The target is the SciE protein from Salmonella enterica I.

Target sequence: MKKTDTLPATLSALLQEYSIAEGIQMAEQQVRENPAKALCRHSLFQLLCVAGDWSRALHQLQLCARMEANYTQEARLYRELVRCEMFRHTVFSG

Starting antibody Fv, numbered sequentially along each chain: VH: QVQLVQSGAEVKKPGSSVKVSCKASGDSIDNLDISWVRQAPGQGLEWMGGITPVLDKANYAPKFQDTVTITADKSTNTVYMEMRSLRSEDTAVYYCASFSPTEDDGELYLPWGQGTLVTVSS VL: QSALTQPASVSGSPGQSITISCTGTSSDIGDGDIISWYQQHPGKAPKLMIFDLKPFLSGVSNRFSGSKSGNTASLTISGLQVEDEADYYCSSESDDKPTTVFGGGTKLTVL

Modelled complex:
Amino acid sequence: MKKTDTLPATLSALLQEYSIAEGIQMAEQQVRENPAKALCRHSLFQLLCVAGDWSRALHQLQLCARMEANYTQEARLYRELVRCEMFRHTVFSG
Amino acid sequence: QVQLVQSGAEVKKPGSSVKVSCKASGDSIDNLDISWVRQAPGQGLEWMGGITPVLDKANYAPKFQDTVTITADKSTNTVYMEMRSLRSEDTAVYYCASFSPTEDDGELYLPWGQGTLVTVSS
Amino acid sequence: QSALTQPASVSGSPGQSITISCTGTSSDIGDGDIISWYQQHPGKAPKLMIFDLKPFLSGVSNRFSGSKSGNTASLTISGLQVEDEADYYCSSESDDKPTTVFGGGTKLTVL
Repeated sequence: MKKTDTLPATLSALLQEYSIAEGIQMAEQQVRENPAKALCRHSLFQLLCVAGDWSRALHQLQLCARMEANYTQEARLYRELVRCEMFRHTVFSG
Repeated sequence: QVQLVQSGAEVKKPGSSVKVSCKASGDSIDNLDISWVRQAPGQGLEWMGGITPVLDKANYAPKFQDTVTITADKSTNTVYMEMRSLRSEDTAVYYCASFSPTEDDGELYLPWGQGTLVTVSS
Repeated sequence: QSALTQPASVSGSPGQSITISCTGTSSDIGDGDIISWYQQHPGKAPKLMIFDLKPFLSGVSNRFSGSKSGNTASLTISGLQVEDEADYYCSSESDDKPTTVFGGGTKLTVL
């Protein structure tokens, strides 16, 4: 299966061998090859969260929720967390 | 950076149809949700419908369900809106827009096309 | 026919604060819905001014702020300036499907 040839099965395993930037590039390639596969986009979402790229992470998770309803609850929770984080940064950064 | 570029203005007769294109650059349309919004002269913004191209799934406002078709062509990274049975009341600027937030240089935005004027007159 | 209700017009003097309301049902303006505000000058495309998940947008004056209470969203413009004279639209995007509704628009006049 192409995804097992391109990405390690877990985020922990991936980060043992690759930088976050390299992991994101690999996950982006898997999404390009399998654009309608929610699992590929969810893996990219997780890596974007690790990198602190909240807006792109939200975007990928929203697409997951539109693809498969079982992601709807996670997307709602994440949006609330991102809103709290963006507000916190705005207040304390100036 | 995601950009949406629309086809040029059109002049149409009542009863005809129009097909407006919206070409995306900076990302694949498989990563976007594209909506169509129109604005008649002196009037407000009206959501017509949208498409999730990766799923080939379009949704329409009830007013437009019978006269509008929204499609996507991944090979040209382009979304189309076709409106049939045009009437003079359909004279408007037609915008495509992505309501999926994108980020450019740390700032979040929603990309909009430049608009396409469609004039329906005898 | 808009699903979101805005006043047709609002006016204020330079330096004052004004508020534009946007009211819907609980399904239109609920806890999970994303509320946006757009400014539109004549002959121009709408410009995003407020996005619910990011209280401040780069390139938008901090005089513009958004809030939501119950089923009503509000845009507040403080320190009103002549160039703020424009049409303002609220929109609500559902958090689980690709649908959007707009308010009918509010013409802001700066006297």

All structures and binding changes described here come from computational prediction, not from laboratory measurement.

## Variant 1

The predicted affinity class for heavy-chain N31D + light-chain D31G is unaltered relative to the parent, the best design so far. In CDR-H1, N31 hydrogen-bonds to target R41; aspartate makes this a salt bridge and keeps the backbone hydrogen bond to target H59. Light-chain position 31 has no steady contact with either side chain. Light-chain D52 and D95 add contacts with target R79 and R66, respectively, but the pair brings no net benefit and is not kept.

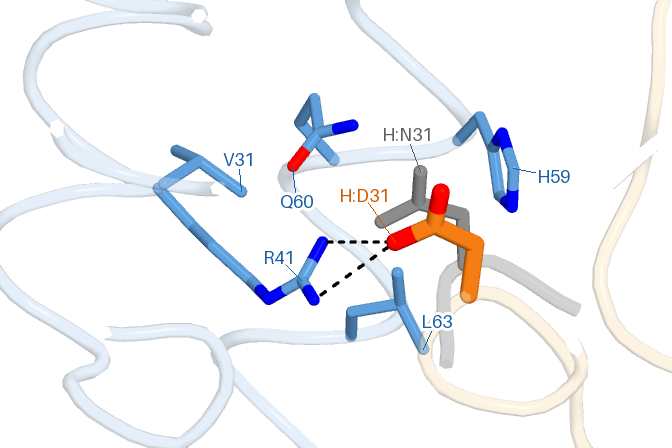
Heavy-chain N31D near target R41 and H59, with the old side chain in gray, the new one in orange and target residues in blue. The close-ups each come from a single predicted structure, whose polar contacts are dashed; the text goes by what most predictions agree on, which may be fewer bonds.

## Variant 2

Heavy-chain D30S + light-chain D96Q is classified as affinity-neutral in the prediction. In CDR-H1, serine loses the packing against target P35 but preserves the backbone hydrogen bond to target R41, which needs no particular side chain. Light-chain position 96 remains peripheral, grazing target T72 and now R76. Heavy-chain S100 gains packing on target H59, while heavy-chain E103 leaves target S55. The parent stands.

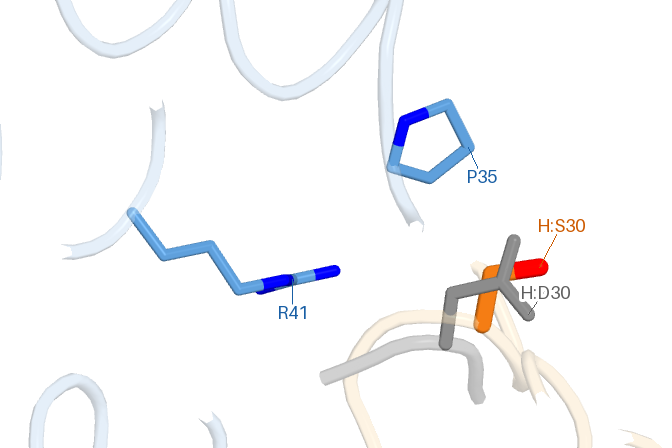
Heavy-chain D30S with target P35 and R41.

## Variant 3

The heavy-chain N31G variant is predicted to be detrimental to binding. The parent's asparagine hydrogen-bonds to target R41 and, through the backbone, to target H59. With glycine the complex cannot be placed reliably, so the new contacts are unknown. Removing a polar side chain and loosening CDR-H1 are plausible causes. N31 is retained.

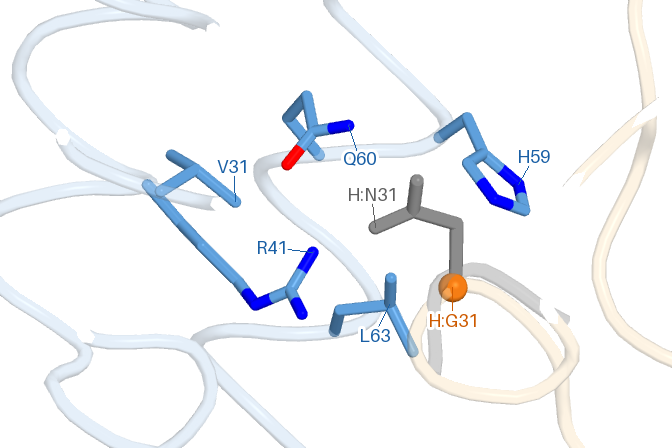
Heavy-chain N31G with target V31, R41 and H59.

## Variant 4

If light-chain L53I + F56W is introduced, no change in binding is expected. In CDR-L2, isoleucine gives up the leucine's marginal contact with target R83. Tryptophan packs against target M86, where phenylalanine had no steady partner. A large aromatic ring suits methionine, but this contact apparently adds little, and neither replacement is kept.

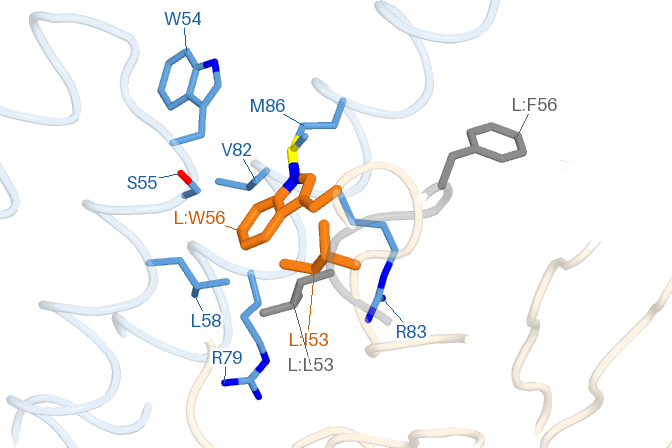
Light-chain F56W + L53I near target R83 and M86, with the old binder overlaid on the new pose.

## Variant 5

Relative to the parent, light-chain I34T seems to leave modelled complex formation unaffected. The CDR-L1 isoleucine packs against target R79, whereas threonine hydrogen-bonds to it; heavy-chain E103 also loses its packing on target S55. Arginine offers both an aliphatic stem and a polar tip, which may explain why either residue serves. I34 stays.

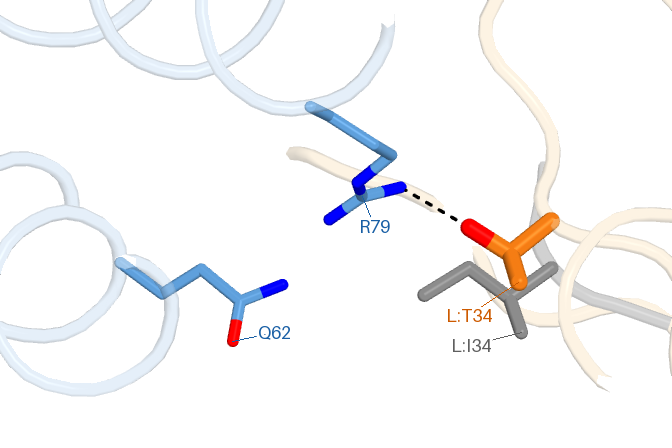
Light-chain I34T with target Q62 and R79.

## Variant 6

For heavy-chain D33E, the predicted affinity class is improved. The CDR-H1 aspartate forms a salt bridge with target R66. Glutamate keeps that bridge and also packs against target L63 and R66, suggesting that the extra methylene supplies useful reach without sacrificing charge. Target R66 also gains packing from heavy-chain L55 and a backbone hydrogen bond with light-chain D95, although heavy-chain E103 leaves target S55. This variant becomes the parent.

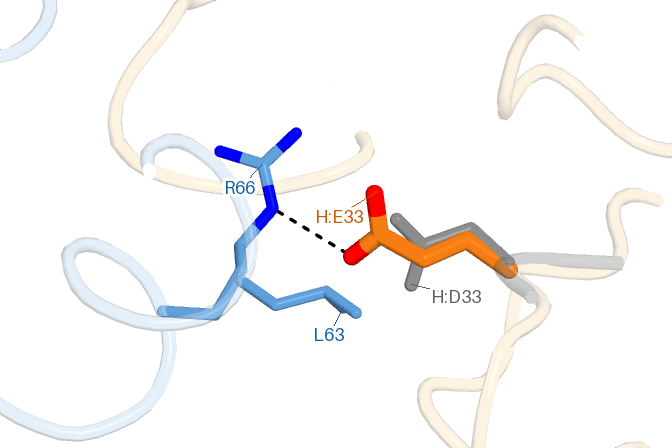
Heavy-chain D33E with target L63 and R66.

## Variant 7

The prediction classifies light-chain D52Q as affinity-neutral. In the parent, this CDR-L2 aspartate forms salt bridges with target R79 and R83 and a backbone hydrogen bond with R83. Glutamine trades these for packing on target L58, and light-chain D95 loses its backbone bond to target R66. The contacts do not explain why these losses cost so little. D52 is retained.

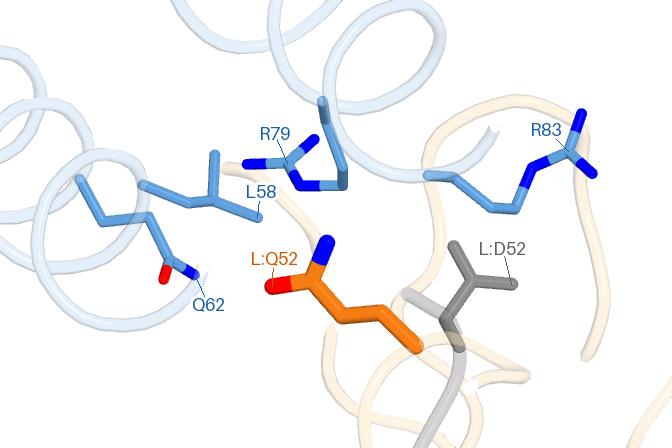
Light-chain D52Q with target L58, R79 and R83.

## Variant 8

The computed verdict on heavy-chain L108N is that it is inconsequential. The CDR-H3 leucine packs against target S55, while asparagine finds no steady partner. The backbone bond between light-chain D95 and target R66 also disappears. Leucine against a small polar residue probably buries little hydrophobic surface, leaving little to lose. The parent is unchanged.

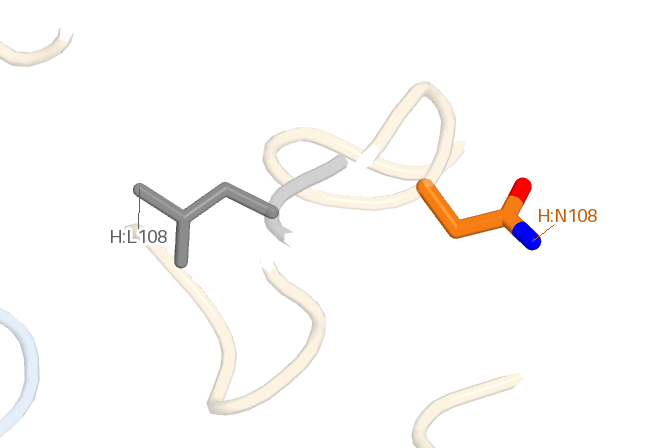
Heavy-chain L108N, with the old binder overlaid on the new pose and no target residue close enough to draw.

## Variant 9

If light-chain G32Y is introduced, binding is expected to improve. The CDR-L1 glycine contributes only a backbone hydrogen bond to target R79. Tyrosine exchanges this for packing against target R76. Aromatic rings lie favorably against arginine side chains, so the gain probably comes from covering surface that glycine cannot reach. Y32 is carried forward in the new parent.

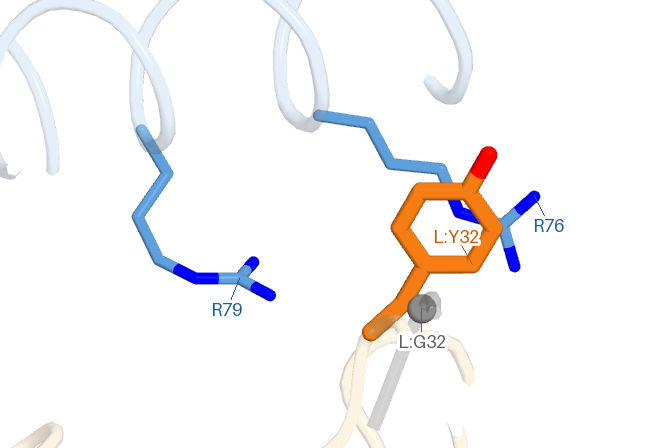
Light-chain G32Y with target R76 and R79.

## Variant 10

Compared with the parent, light-chain S94P appears not to affect predicted complex formation. The CDR-L3 serine only brushes target R66, and proline makes no steady contact. The loop seems to tolerate a more constrained backbone here without profiting from it. S94 stays.

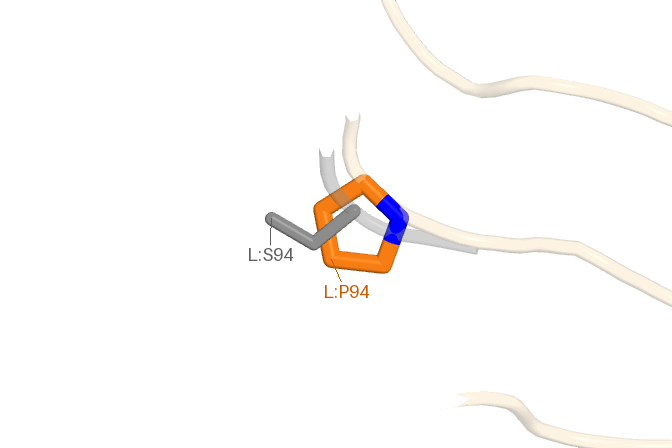
Light-chain S94P, with no target residue close enough to draw.

## Variant 11

Heavy-chain L32V leaves the predicted affinity class unaltered. Both leucine and valine at this CDR-H1 position make only glancing contact with target H59, so the shorter side chain probably removes little from the interface. Heavy-chain S100 loses its packing on the same histidine without evident cost. The replacement is not kept.

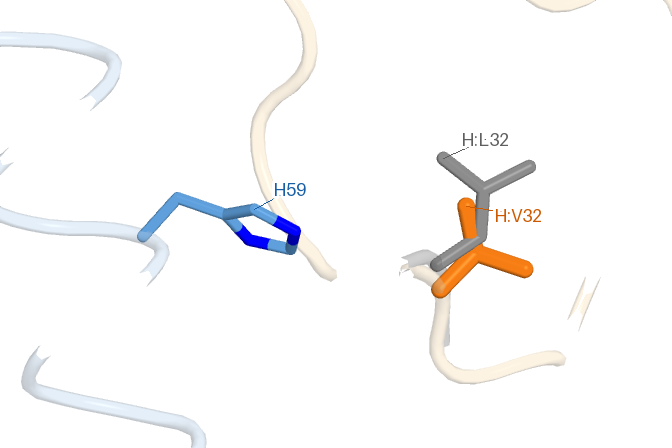
Heavy-chain L32V with target H59.

## Variant 12

Heavy-chain L110D + light-chain D31Q is classified as affinity-enhancing in the prediction. Heavy-chain position 110, in CDR-H3, has no steady target contact before or after. In CDR-L1, D31 lies just within reach of target E80, and glutamine has no steady partner. Direct contacts therefore do not explain the gain. Relief of repulsion from target E80 or an indirect effect on CDR-H3 is possible, but neither replacement can be credited alone. Both enter the parent.

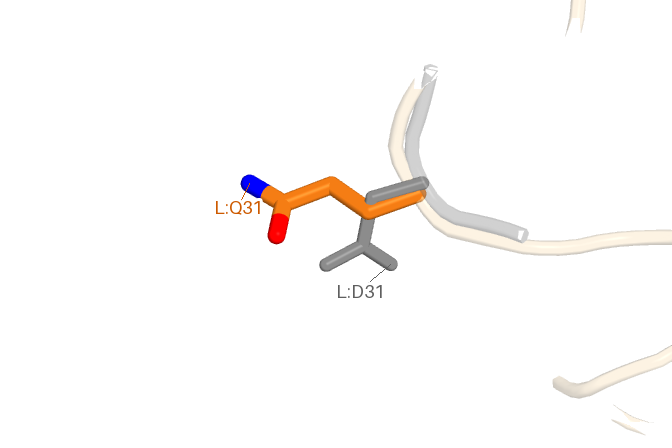
Light-chain D31Q, with no target residue close enough to draw.

## Variant 13

The light-chain Y32W variant is predicted to be inconsequential for binding. Tryptophan packs against target R76 as tyrosine does, and light-chain D95 gains a backbone hydrogen bond to target Q62. Together with G32Y, this suggests that an aromatic ring is what counts, with no need for the hydroxyl or a larger surface. Y32 is retained.

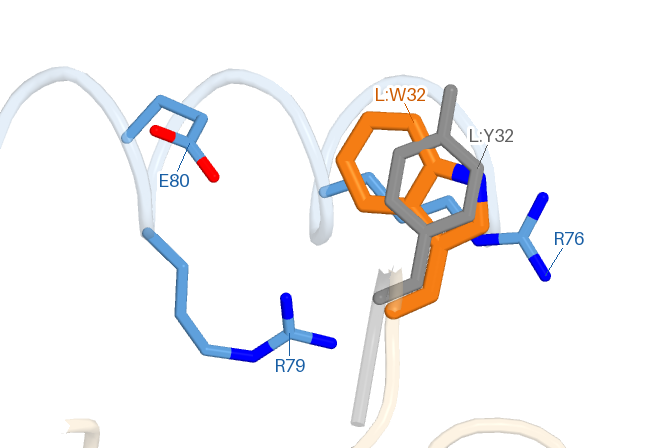
Light-chain Y32W with target R76, R79 and E80.

## Variant 14

If heavy-chain P101Y + light-chain D95Y is introduced, binding is expected to be severely impaired. In CDR-H3, proline only grazes target S55, whereas tyrosine packs against target S55, R56 and H59. In CDR-L3, D95 loses its salt bridges with target R76 and R79 and its backbone bond to target R66. Its replacement packs on target A75 and R76 and hydrogen-bonds to their backbone.

Light-chain Y32 gains a backbone bond to target R79 and light-chain D96 a salt bridge with target R76, yet the new contacts do not compensate. The lost charge, an altered CDR-H3 shape or both may be responsible. The parent stands.

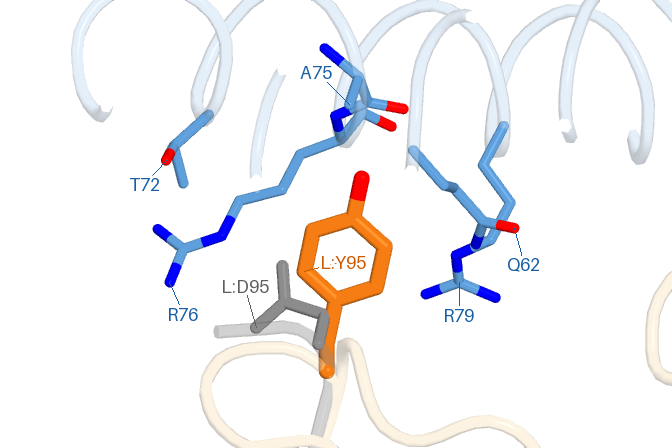
Light-chain D95Y with target A75, R76 and R79.

## Variant 15

Relative to the parent, heavy-chain N31V strongly disfavors modelled complex formation. Valine cannot reproduce the asparagine's hydrogen bond to target R41 and only skims target V31 and R41. The pose shifts: heavy-chain P101 gains packing on target H59, but heavy-chain V54 leaves target M67, and heavy-chain L55 and light-chain D95 lose contacts with target R66. Since aspartate is tolerated in a paired replacement while glycine and valine are not, this position appears to need a hydrogen-bond acceptor facing the arginine. N31 stays.

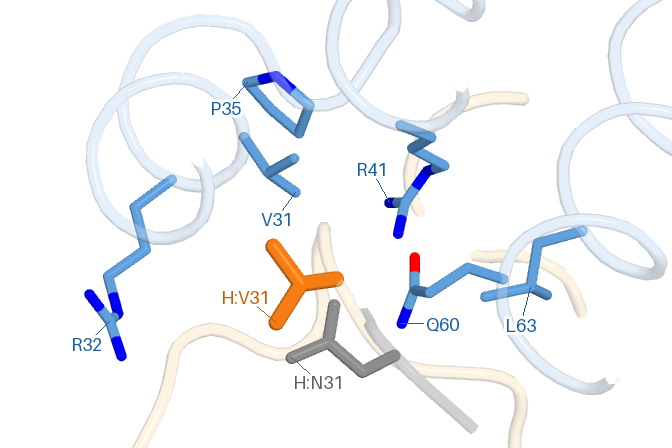
Heavy-chain N31V with target V31, P35 and R41.

## Variant 16

The predicted affinity class for light-chain E93G is unaltered. Glycine removes a CDR-L3 salt bridge with target R66, and light-chain D95 loses its bridge with target R76. Meanwhile, light-chain Q31 and D33 gain backbone hydrogen bonds to target R83, and D95 hydrogen-bonds to target Q62. These gains may offset the losses, particularly as heavy-chain E33 remains to pair with target R66. E93 is retained.

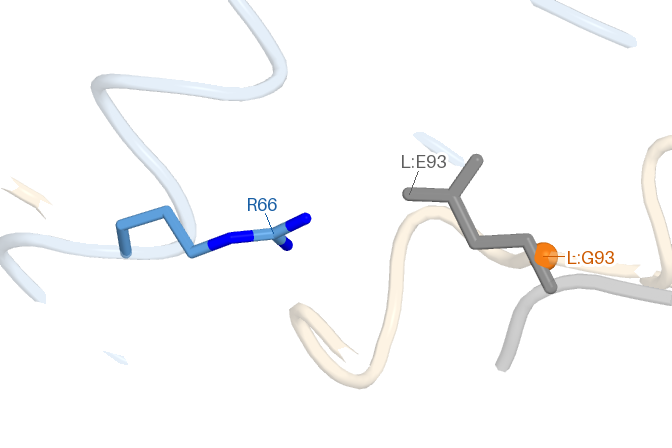
Light-chain E93G with target R66.

## Variant 17

Light-chain P98W is computed to be affinity-neutral. Proline and tryptophan both pack against target R66 from CDR-L3, and light-chain D95 adds packing on target R79. This arginine already has several partners, which may leave a larger ring little to contribute. The parent is unchanged.

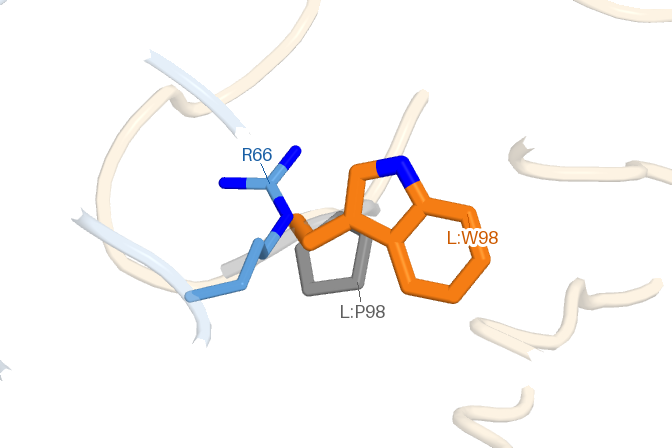
Light-chain P98W with target R66.

## Variant 18

The heavy-chain V54E variant is predicted to be highly detrimental to binding. The CDR-H2 valine packs against a nonpolar patch formed by target P35, A36 and M67. With glutamate, no reliable pose emerges, so its contacts cannot be described. A likely cause is the cost of placing a longer, charged side chain against a surface that cannot compensate for its lost hydration. V54 is retained.

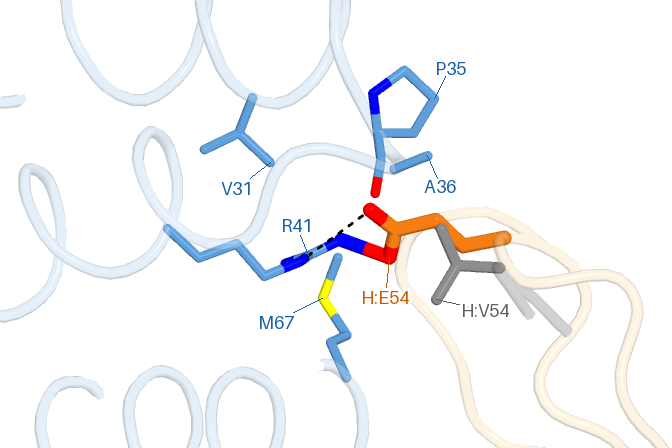
Heavy-chain V54E with target P35, A36 and M67.

## Final design

The best design is variant 12, which carries heavy-chain D33E + L110D and light-chain D31Q + G32Y. It is predicted to bind far better than the starting antibody, and its interface is modelled with confidence.

Final sequence: VH: QVQLVQSGAEVKKPGSSVKVSCKASGDSIDNLEISWVRQAPGQGLEWMGGITPVLDKANYAPKFQDTVTITADKSTNTVYMEMRSLRSEDTAVYYCASFSPTEDDGELYDPWGQGTLVTVSS VL: QSALTQPASVSGSPGQSITISCTGTSSDIGQYDIISWYQQHPGKAPKLMIFDLKPFLSGVSNRFSGSKSGNTASLTISGLQVEDEADYYCSSESDDKPTTVFGGGTKLTVL

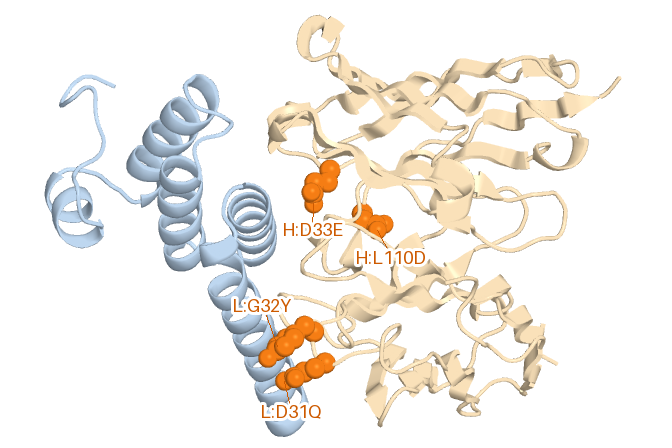
The final complex, with the target in pale blue, the binder in pale orange and side chains that differ from the start as orange spheres.

## What the target favors

The predictions favor a binder that engages an arginine-rich surface while covering a small nonpolar patch. On the heavy chain, they favor a hydrogen-bond acceptor at position 31 for target R41, glutamate at 33 for target L63 and R66, and a compact hydrophobic residue at 54 for target P35, A36 and M67. On the light chain, they favor tyrosine or tryptophan at 32 against target R76. Heavy-chain D110 and light-chain Q31 are favored as a pair, for reasons that remain unclear.

Light-chain D52, E93 and D95 supply further salt bridges to target R83, R66 and R76/R79, respectively. D52 and E93 each appear replaceable, while D95 is not tested alone. Light-chain position 34 accepts either packing or hydrogen bonding with target R79.

The predictions disfavor glycine or valine at heavy-chain 31, glutamate at heavy-chain 54, and tyrosines placed together at heavy-chain 101 and light-chain 95. Added bulk and added contacts are not enough by themselves to improve predicted binding.